The target is an ABC transporter ATP-binding/permease protein from Acidobacteriota, possibly a single domain of it.

Target sequence: MWILRTVQGHEPALTFRLMPGTIKTLGRAVRADFIVDAAMVSRLHCRLTAQPTGQLEIEDLQSTNGTYVNGRRVHKATLLPGDTLRVGRVDLVLVHAPLNQVETTLEAGS

Starting binder sequence: NPSDEEELAMLRENRRNLIEAGARILADPDPSRDRIEDWLDQAEDFFKEAAKFGIYPLEVIRAYRRIRRRQ

Computed backbone of the complex, before any changes:
């Protein structure tokens, strides 16, 4: 499972979870799967593909301000644990968590 | 609140991105409606912020007029 979390102390405070085998859009629009309601974020900004095998990919959806991974503008990229994704002025750190750790915390509900 | 220098740096980055993205829209024979609308919205936000600093961003204004005509 992938987790995208805002860098500690930064605004807005966000946490997004991607299960293996899912595709999620990220953007400012309410129709996006992951909503980042912040300046310089496009309505549908980028797409994240979590492969069943655990690989995470990102594709920029022709955003006005671009999608950045570790400070480099990308059109498509494979993401690794510890990478920083930037959209607009929002930085999200990527964490890869085993599903068994998620099971331990899911007892509080879904 | 960010300092004026930080806000000006953000405005310069936003200006550069608007010019580059606008050029791609104008070069595209069939850009999507969502892409055009997003660009126009972000340009309008930029104009409001630029006006606070007395900045008249001619290159973005010209792109805005051209892109708006494509709606």
């Amino acid at each position: 499972m992938w987790i995208l979390r805002t860098v500690q102390g930064h605004e807005p405070a966000l946490t997004f979870r991607l299960m293996p085998g899912t595709i999620k859009t990220l953007g400012r629009a309410v129709r996006a799967d992951f909503i980042v309601d912040a300046a310089m974020v496009s309505r549908l900004h980028c797409r994240l593909t979590a492969q069943p095998t655990g690989q995470l990919e990102i594709e920029d959806l022709q955003s006005t301000n671009g999608t950045y991974v570790n400070g480099r503008r990308v059109h498509k990229a494979t993401l690794l644990p510890g990478d920083t994704l930037r959209v607009g002025r929002v930085d999200l750190v990527l964490v890869h968590a085993p599903l068994n750790q998620v099971e331990t915390t899911l007892e509080a509900g879904s | 609140n960010p300092s004026d220098e930080e806000e000006l740096a953000m405005l310069r980055e936003n200006r550069r991105n608007l010019i580059e993205a606008g050029a791609r829209i104008l070069a595209d024979p069939d850009p999507s409606r969502d892409r055009i609308e997003d660009w126009l919205d972000q340009a309008e936000d930029f104009f409001k912020e630029a006006a606070k600093f007395g900045i008249y961003p001619l290159e973005v204004i010209r792109a805005y007029r051209r892109i708006r005509r494509r709606q």

All structures and binding outcomes here are computed predictions, not measurements.

## Variant 1: R35K

Binder R35, on helix 2, rests against target Q62. Relative to the starting baseline, R35K is predicted to disfavor complex formation. The lysine keeps the positive charge and hydrogen-bonds to Q62, so the contacts do not explain the decline. The mutation is dropped.

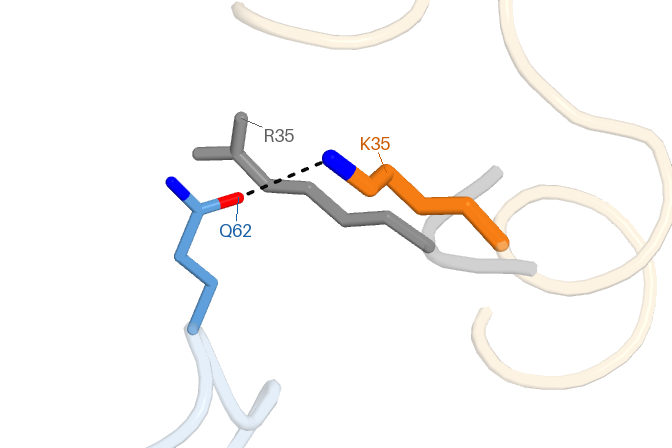
R35K beside target Q62, with the old side chain in gray, the new one in orange and the target residue in blue. The close-ups each come from a single predicted structure, whose polar contacts are dashed; only those that persist from model to model count as bonds in the text.

## Variant 2: E13Y/N17Q/L18S/Q42L

Binder E13 forms a salt bridge with target R86, and binder N17 and Q42 hydrogen-bond to target N65. Binder L18 and Q42 touch target T64, with Q42 also reaching target M40. Together, the mutations yield a far looser binder in the prediction. No reliable docking emerges, so the cause cannot be traced. The baseline stands.

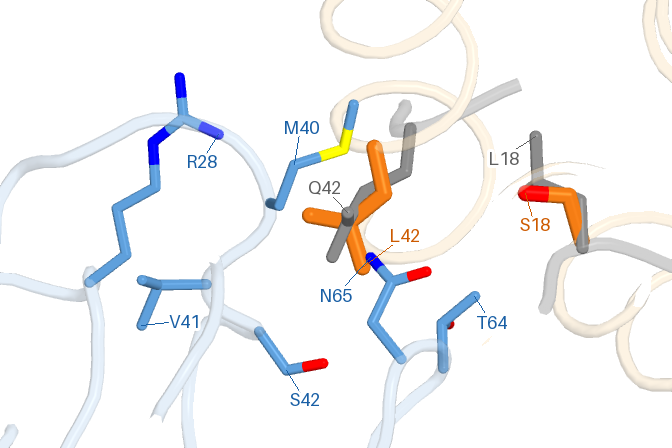
Q42L and L18S near target M40, T64 and N65.

## Variant 3: Q42I

Binder Q42, on helix 2, lies against target M40 and T64 and hydrogen-bonds to target N65. The Q42I change greatly increases predicted affinity and becomes the baseline.

Isoleucine gives up the hydrogen bond, keeps both packing partners and adds target V41. Elsewhere, binder N17 gains a hydrogen bond to target Y68, binder D45 gains one to the backbone of target M40, and binder F46 settles against that methionine. A compact, branched, nonpolar side chain probably suits this patch better than an amide, letting both helices seat more closely.

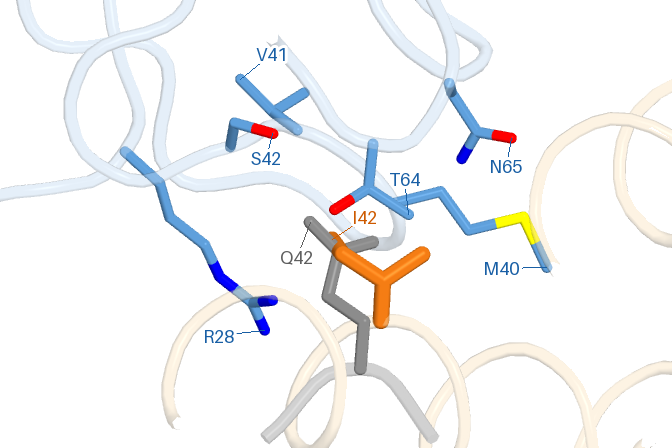
Q42I among target M40, V41, T64 and N65.

## Variant 4: N14H/W39Q

In the new baseline, binder N14 touches target M40 and hydrogen-bonds to target N65, while binder W39 leans on target T64. The computed verdict on N14H/W39Q is a far worse binder, and neither mutation is kept. The model finds no dependable placement. Histidine may crowd the interface, or the tryptophan's bulk may be missed.

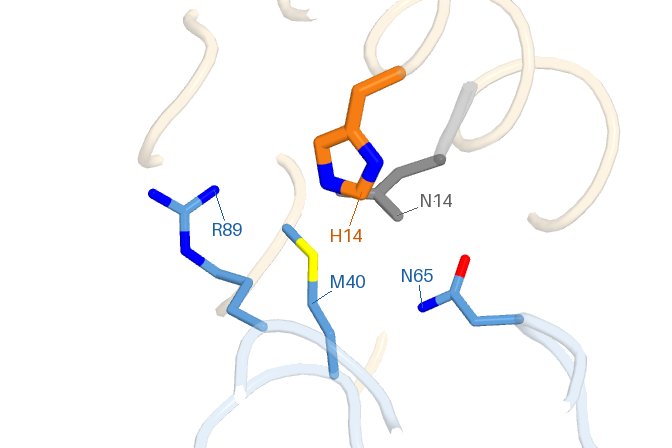
N14H laid onto the baseline pose, near target M40, N65 and R89.

## Variant 5: L11V/D45V

Binder L11 grazes target M40. Binder D45 forms a salt bridge with target R28, lies against target A39 and M40, and hydrogen-bonds to the M40 backbone. In the modelled complex, L11V/D45V binds far less favorably than the baseline and is discarded.

V45 retains only the packing against M40, and V11 just brushes target R89. Binder I42 also loses target V41. Binder D41 picks up a salt bridge to R28, but this apparently cannot replace the polar contacts that valine is unable to make.

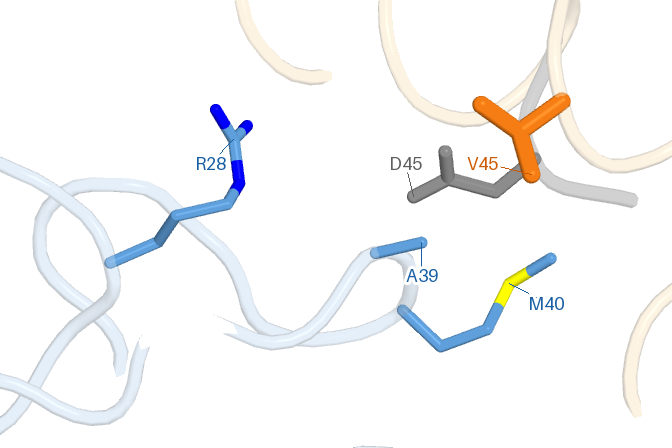
D45V beside target R28, A39 and M40.

## Variant 6: R35A/E37Q/D38N/D41E

Along binder helix 2, R35 skims target Q62, and E37 and D41 form salt bridges with target R43. Binder D38 hydrogen-bonds to target S42, T64 and the R43 backbone. Relative to the baseline, this set is predicted to strongly disfavor complex formation, and it is not carried forward.

N38 keeps the hydrogen bonds to T64 and the backbone but loses the one to S42. Q37 and E41 hardly reach R43, and A35 has no stable partner. Removing negative charge near R43 is a plausible cause, although binder D34 gains a salt bridge there.

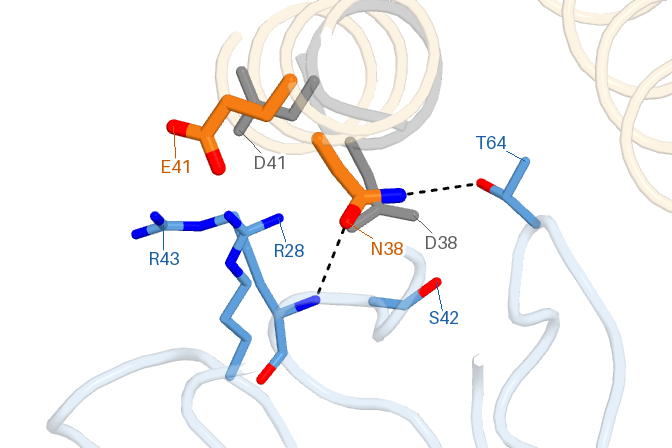
D38N and D41E with target R28, S42, R43 and T64.

## Variant 7: R35A/I42H/Y56I/R66E

Binder I42 sits against target M40, V41 and T64, and binder R35 lightly touches target Q62. Binder Y56, in a loop, and R66, on helix 3, make no lasting target contact. These mutations yield a much looser predicted binder, so the baseline stays.

H42 keeps M40 and T64 but loses V41, while contacts at the other mutated positions are unchanged. A polar ring may fit the patch poorly, though effects of the other mutations on the fold cannot be excluded.

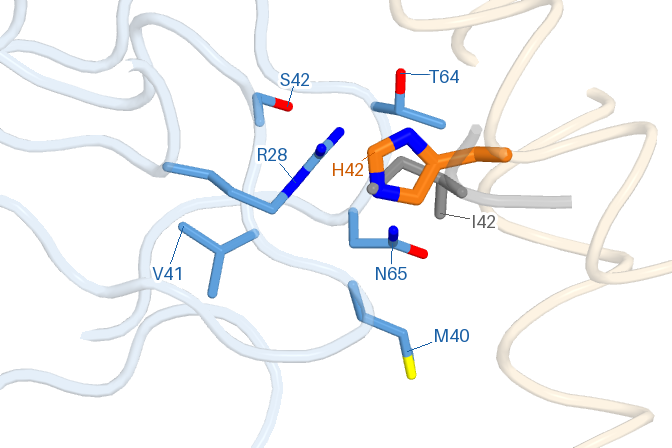
I42H among target M40, V41 and T64.

## Variant 8: N17S

Binder N17, on helix 1, lies against target N65 and hydrogen-bonds to its backbone and to target Y68 and R73. The N17S change sharply decreases predicted affinity and is dropped.

Serine still touches N65 and bonds to R73, but the backbone and Y68 hydrogen bonds disappear. Binder E13 also leaves Y68, and binder A21 leaves target T64. An amide can donate and accept hydrogen bonds through separate atoms, so it likely links partners that a short hydroxyl cannot span.

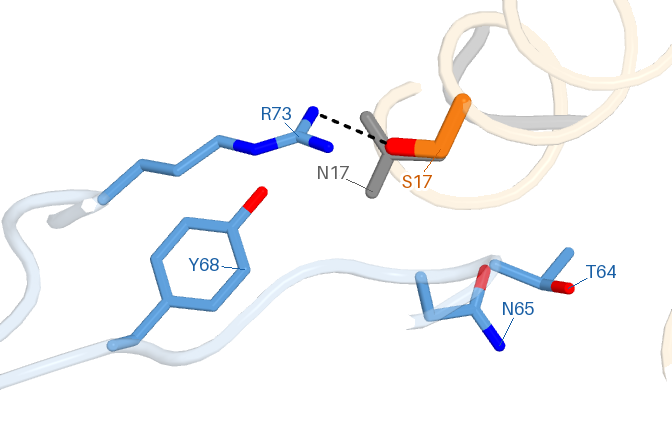
N17S with target T64, N65, Y68 and R73.

## Variant 9: N1F/E13R/D41N/D45A

Binder N1 has no stable partner, and binder E13 rests on target Y68. Binder D41 and D45 pair with target R43 and R28, respectively. The prediction marks this variant as a far worse binder, and it is set aside. No bound arrangement is resolved with confidence. Removing three acids and adding an arginine probably works against this arginine-rich surface.

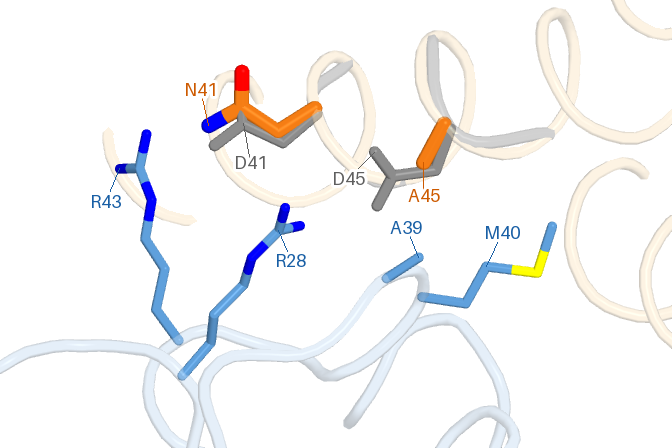
D45A and D41N laid onto the baseline pose, near target R28, A39, M40 and R43.

## Variant 10: E7Q/D38S

Binder E7 forms a salt bridge with target R89, and binder D38 bonds to target S42, T64 and the R43 backbone. In the computed complex, E7Q/D38S binds much less favorably than the baseline, which is retained. The binder's position is too uncertain to read contacts. Each mutation removes an interface carboxylate, and either could contribute.

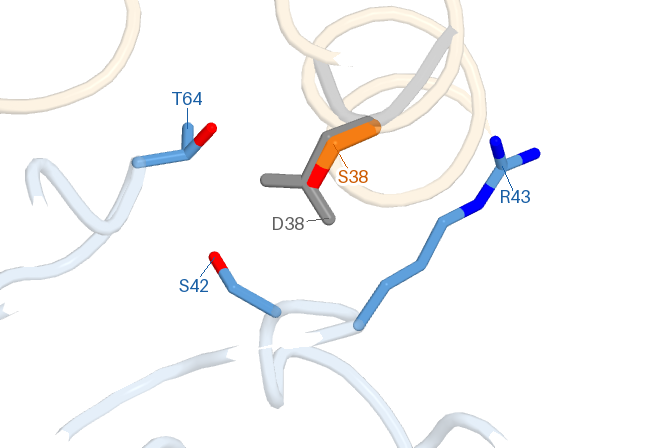
D38S laid onto the baseline pose, beside target S42, R43 and T64.

## Variant 11: D45Y

Binder D45 links target R28 with the M40 backbone and touches target A39. Relative to the baseline, D45Y is expected to strongly disfavor complex formation, so aspartate stays.

Tyrosine finds no steady partner, binder I42 loses target V41, and binder E49 loses M40. Binder D38 gains a salt bridge to R28 without making up the difference. This single mutation suggests that the site needs a small acid able to reach both the arginine and the backbone.

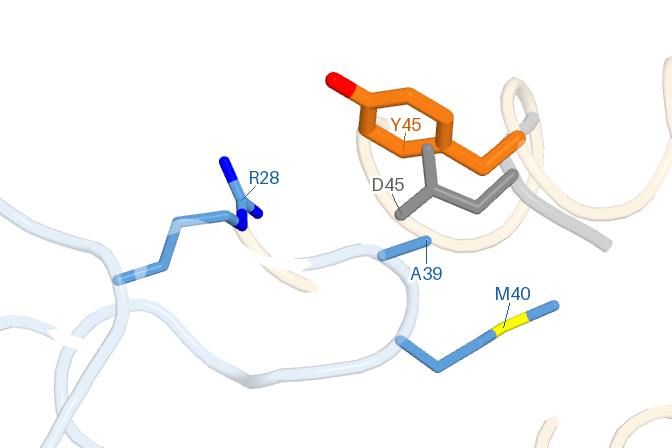
D45Y beside target R28, A39 and M40.

## Variant 12: M10I/D38I

Binder M10 lies along target R89, while binder D38 sits among the hydrogen-bond donors of target S42, R43 and T64. Applied together, M10I/D38I yields a far looser modelled binder and is discarded. No convincing complex is predicted. The isoleucine side chain at 38 cannot accept hydrogen bonds, a likely cost, but the share due to M10I is unknown.

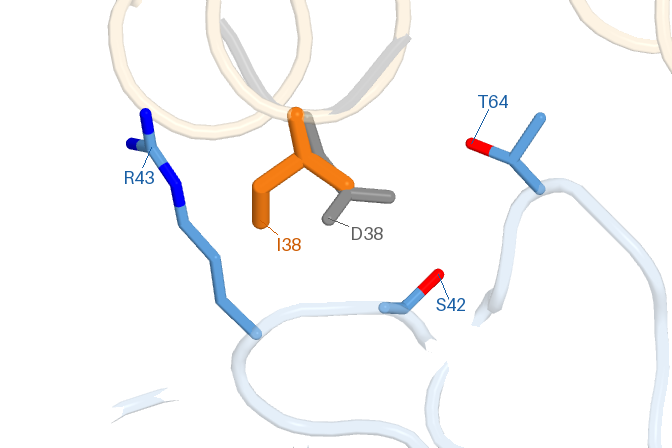
D38I laid onto the baseline pose, beside target S42, R43 and T64.

## Variant 13: D38S

Binder D38, which bonds to target S42, T64 and the R43 backbone, now changes alone. D38S greatly decreases predicted affinity and is not kept.

Serine still touches S42 and bonds to the R43 backbone, but it loses the hydrogen bonds to S42 and T64. Binder E13 and N17 also lose target Y68. The two oxygens of a carboxylate probably tie both target loops to the binder in a way that one hydroxyl cannot.

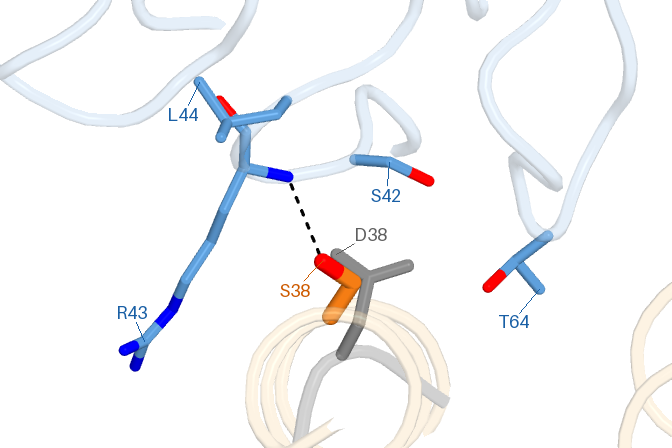
D38S with target S42, R43, L44 and T64.

## Variant 14: E7M/L11A/E13T/I42R

Binder E7 pairs with target R89, binder L11 brushes target M40, and binder E13 touches target Y68. Binder I42 covers target M40, V41 and T64. The computed assessment is a much worse binder, leaving the baseline unchanged. There is no trustworthy pose to inspect. A long cation in the nonpolar patch and the loss of two acids are both plausible causes.

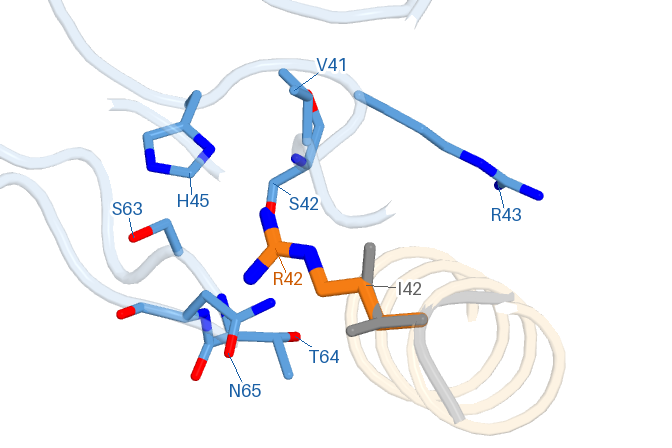
I42R laid onto the baseline pose, near target V41, S42, R43 and T64.

## Variant 15: N17Y/E20W/F46V/E49Y

Binder N17 bonds to target N65, Y68 and R73, and binder E20 only just reaches R73. Binder F46 and E49 rest against target M40. In the model, this variant binds far less favorably than the baseline and is dropped. Its placement remains unresolved. Tyrosine probably cannot reproduce the N17 network, though the other mutations may matter too.

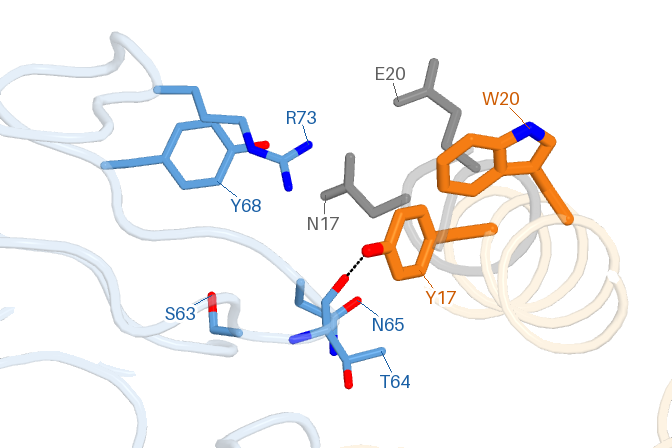
N17Y and E20W near target N65, Y68 and R73.

## Variant 16: N1S/M10F

Binder N1 makes no persistent target contact, and binder M10, on helix 1, lies against target R89. Relative to the baseline, N1S/M10F is predicted to favor complex formation. Both mutations join Q42I in the baseline.

F10 keeps R89 and adds target G88, while S1 remains without a partner. The gain comes despite the loss of the hydrogen bond from binder N14 to target N65. A flat ring may lie well over the glycine backbone and the arginine side chain, making M10F the likelier contributor, although it is not tested alone.

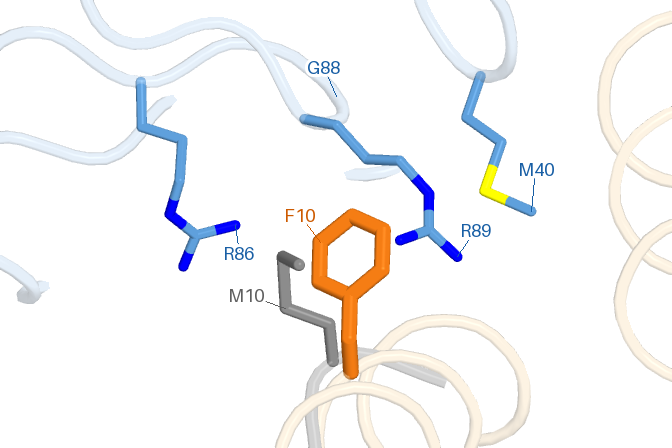
M10F with target M40, R86, G88 and R89.

## Variant 17: N14V/D30N/R35K/D41E

In this baseline, binder N14 touches target M40, binder R35 hydrogen-bonds to target Q62, and binder D41 pairs with target R43. Binder D30, in a loop, has no stable target contact. The four mutations yield a tighter predicted binder, and all are carried forward.

V14 packs against target M40 and N65. E41 forms salt bridges with both target R28 and R43, and K35 hydrogen-bonds to the target backbone at L61 and Q62. N30 stays out of contact, and binder F46 loses M40.

Glutamate's extra reach and valine's nonpolar packing may both help, but neither is isolated. Context seems to matter, since R35K fares worse alone in variant 1 and E41 makes neither salt bridge in variant 6.

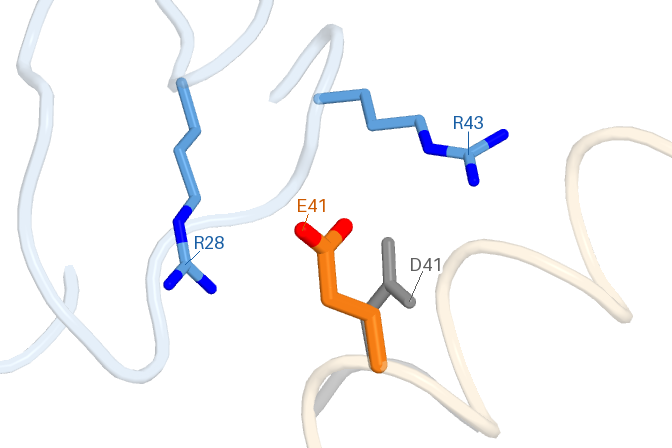
D41E with target R28 and R43.

## Final design

Variant 17 is the best design overall, predicted to bind far better than the start and modelled with a confident interface. It carries N1S/M10F/N14V/D30N/R35K/D41E/Q42I.

Final binder sequence: SPSDEEELAFLREVRRNLIEAGARILADPNPSRDKIEDWLEIAEDFFKEAAKFGIYPLEVIRAYRRIRRRQ

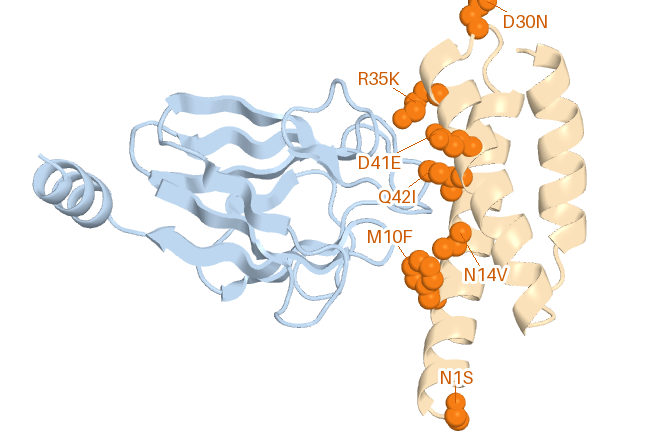
The whole final complex, with the target in pale blue, the binder in pale orange and side chains that differ from the start as orange spheres.

## What the target wants

The predictions favor two binder helices that cover target M40 and T64 with nonpolar side chains and meet the surrounding loops with hydrogen bonds and acids. Single mutations give the firmest evidence at four binder positions. Position 42 favors isoleucine against that central patch. Position 38 favors aspartate for target S42, T64 and the R43 backbone, and position 45 favors aspartate for target R28 and the M40 backbone. Position 17 favors asparagine to link target N65, Y68 and R73.

Grouped mutations give more tentative support to an aromatic ring at binder position 10, a small nonpolar residue at 14 and glutamate at 41. In the final model, binder E7 and E49 also pair with target R89, binder E13 with target R86, and binder E37 with target R43.

The predictions disfavor shortening binder N17 or D38 to serine and replacing binder D45 with an aromatic residue. With less certainty, they also argue against small nonpolar residues at 45, histidine or arginine at 42, and stripping away the acids that face the target's arginines.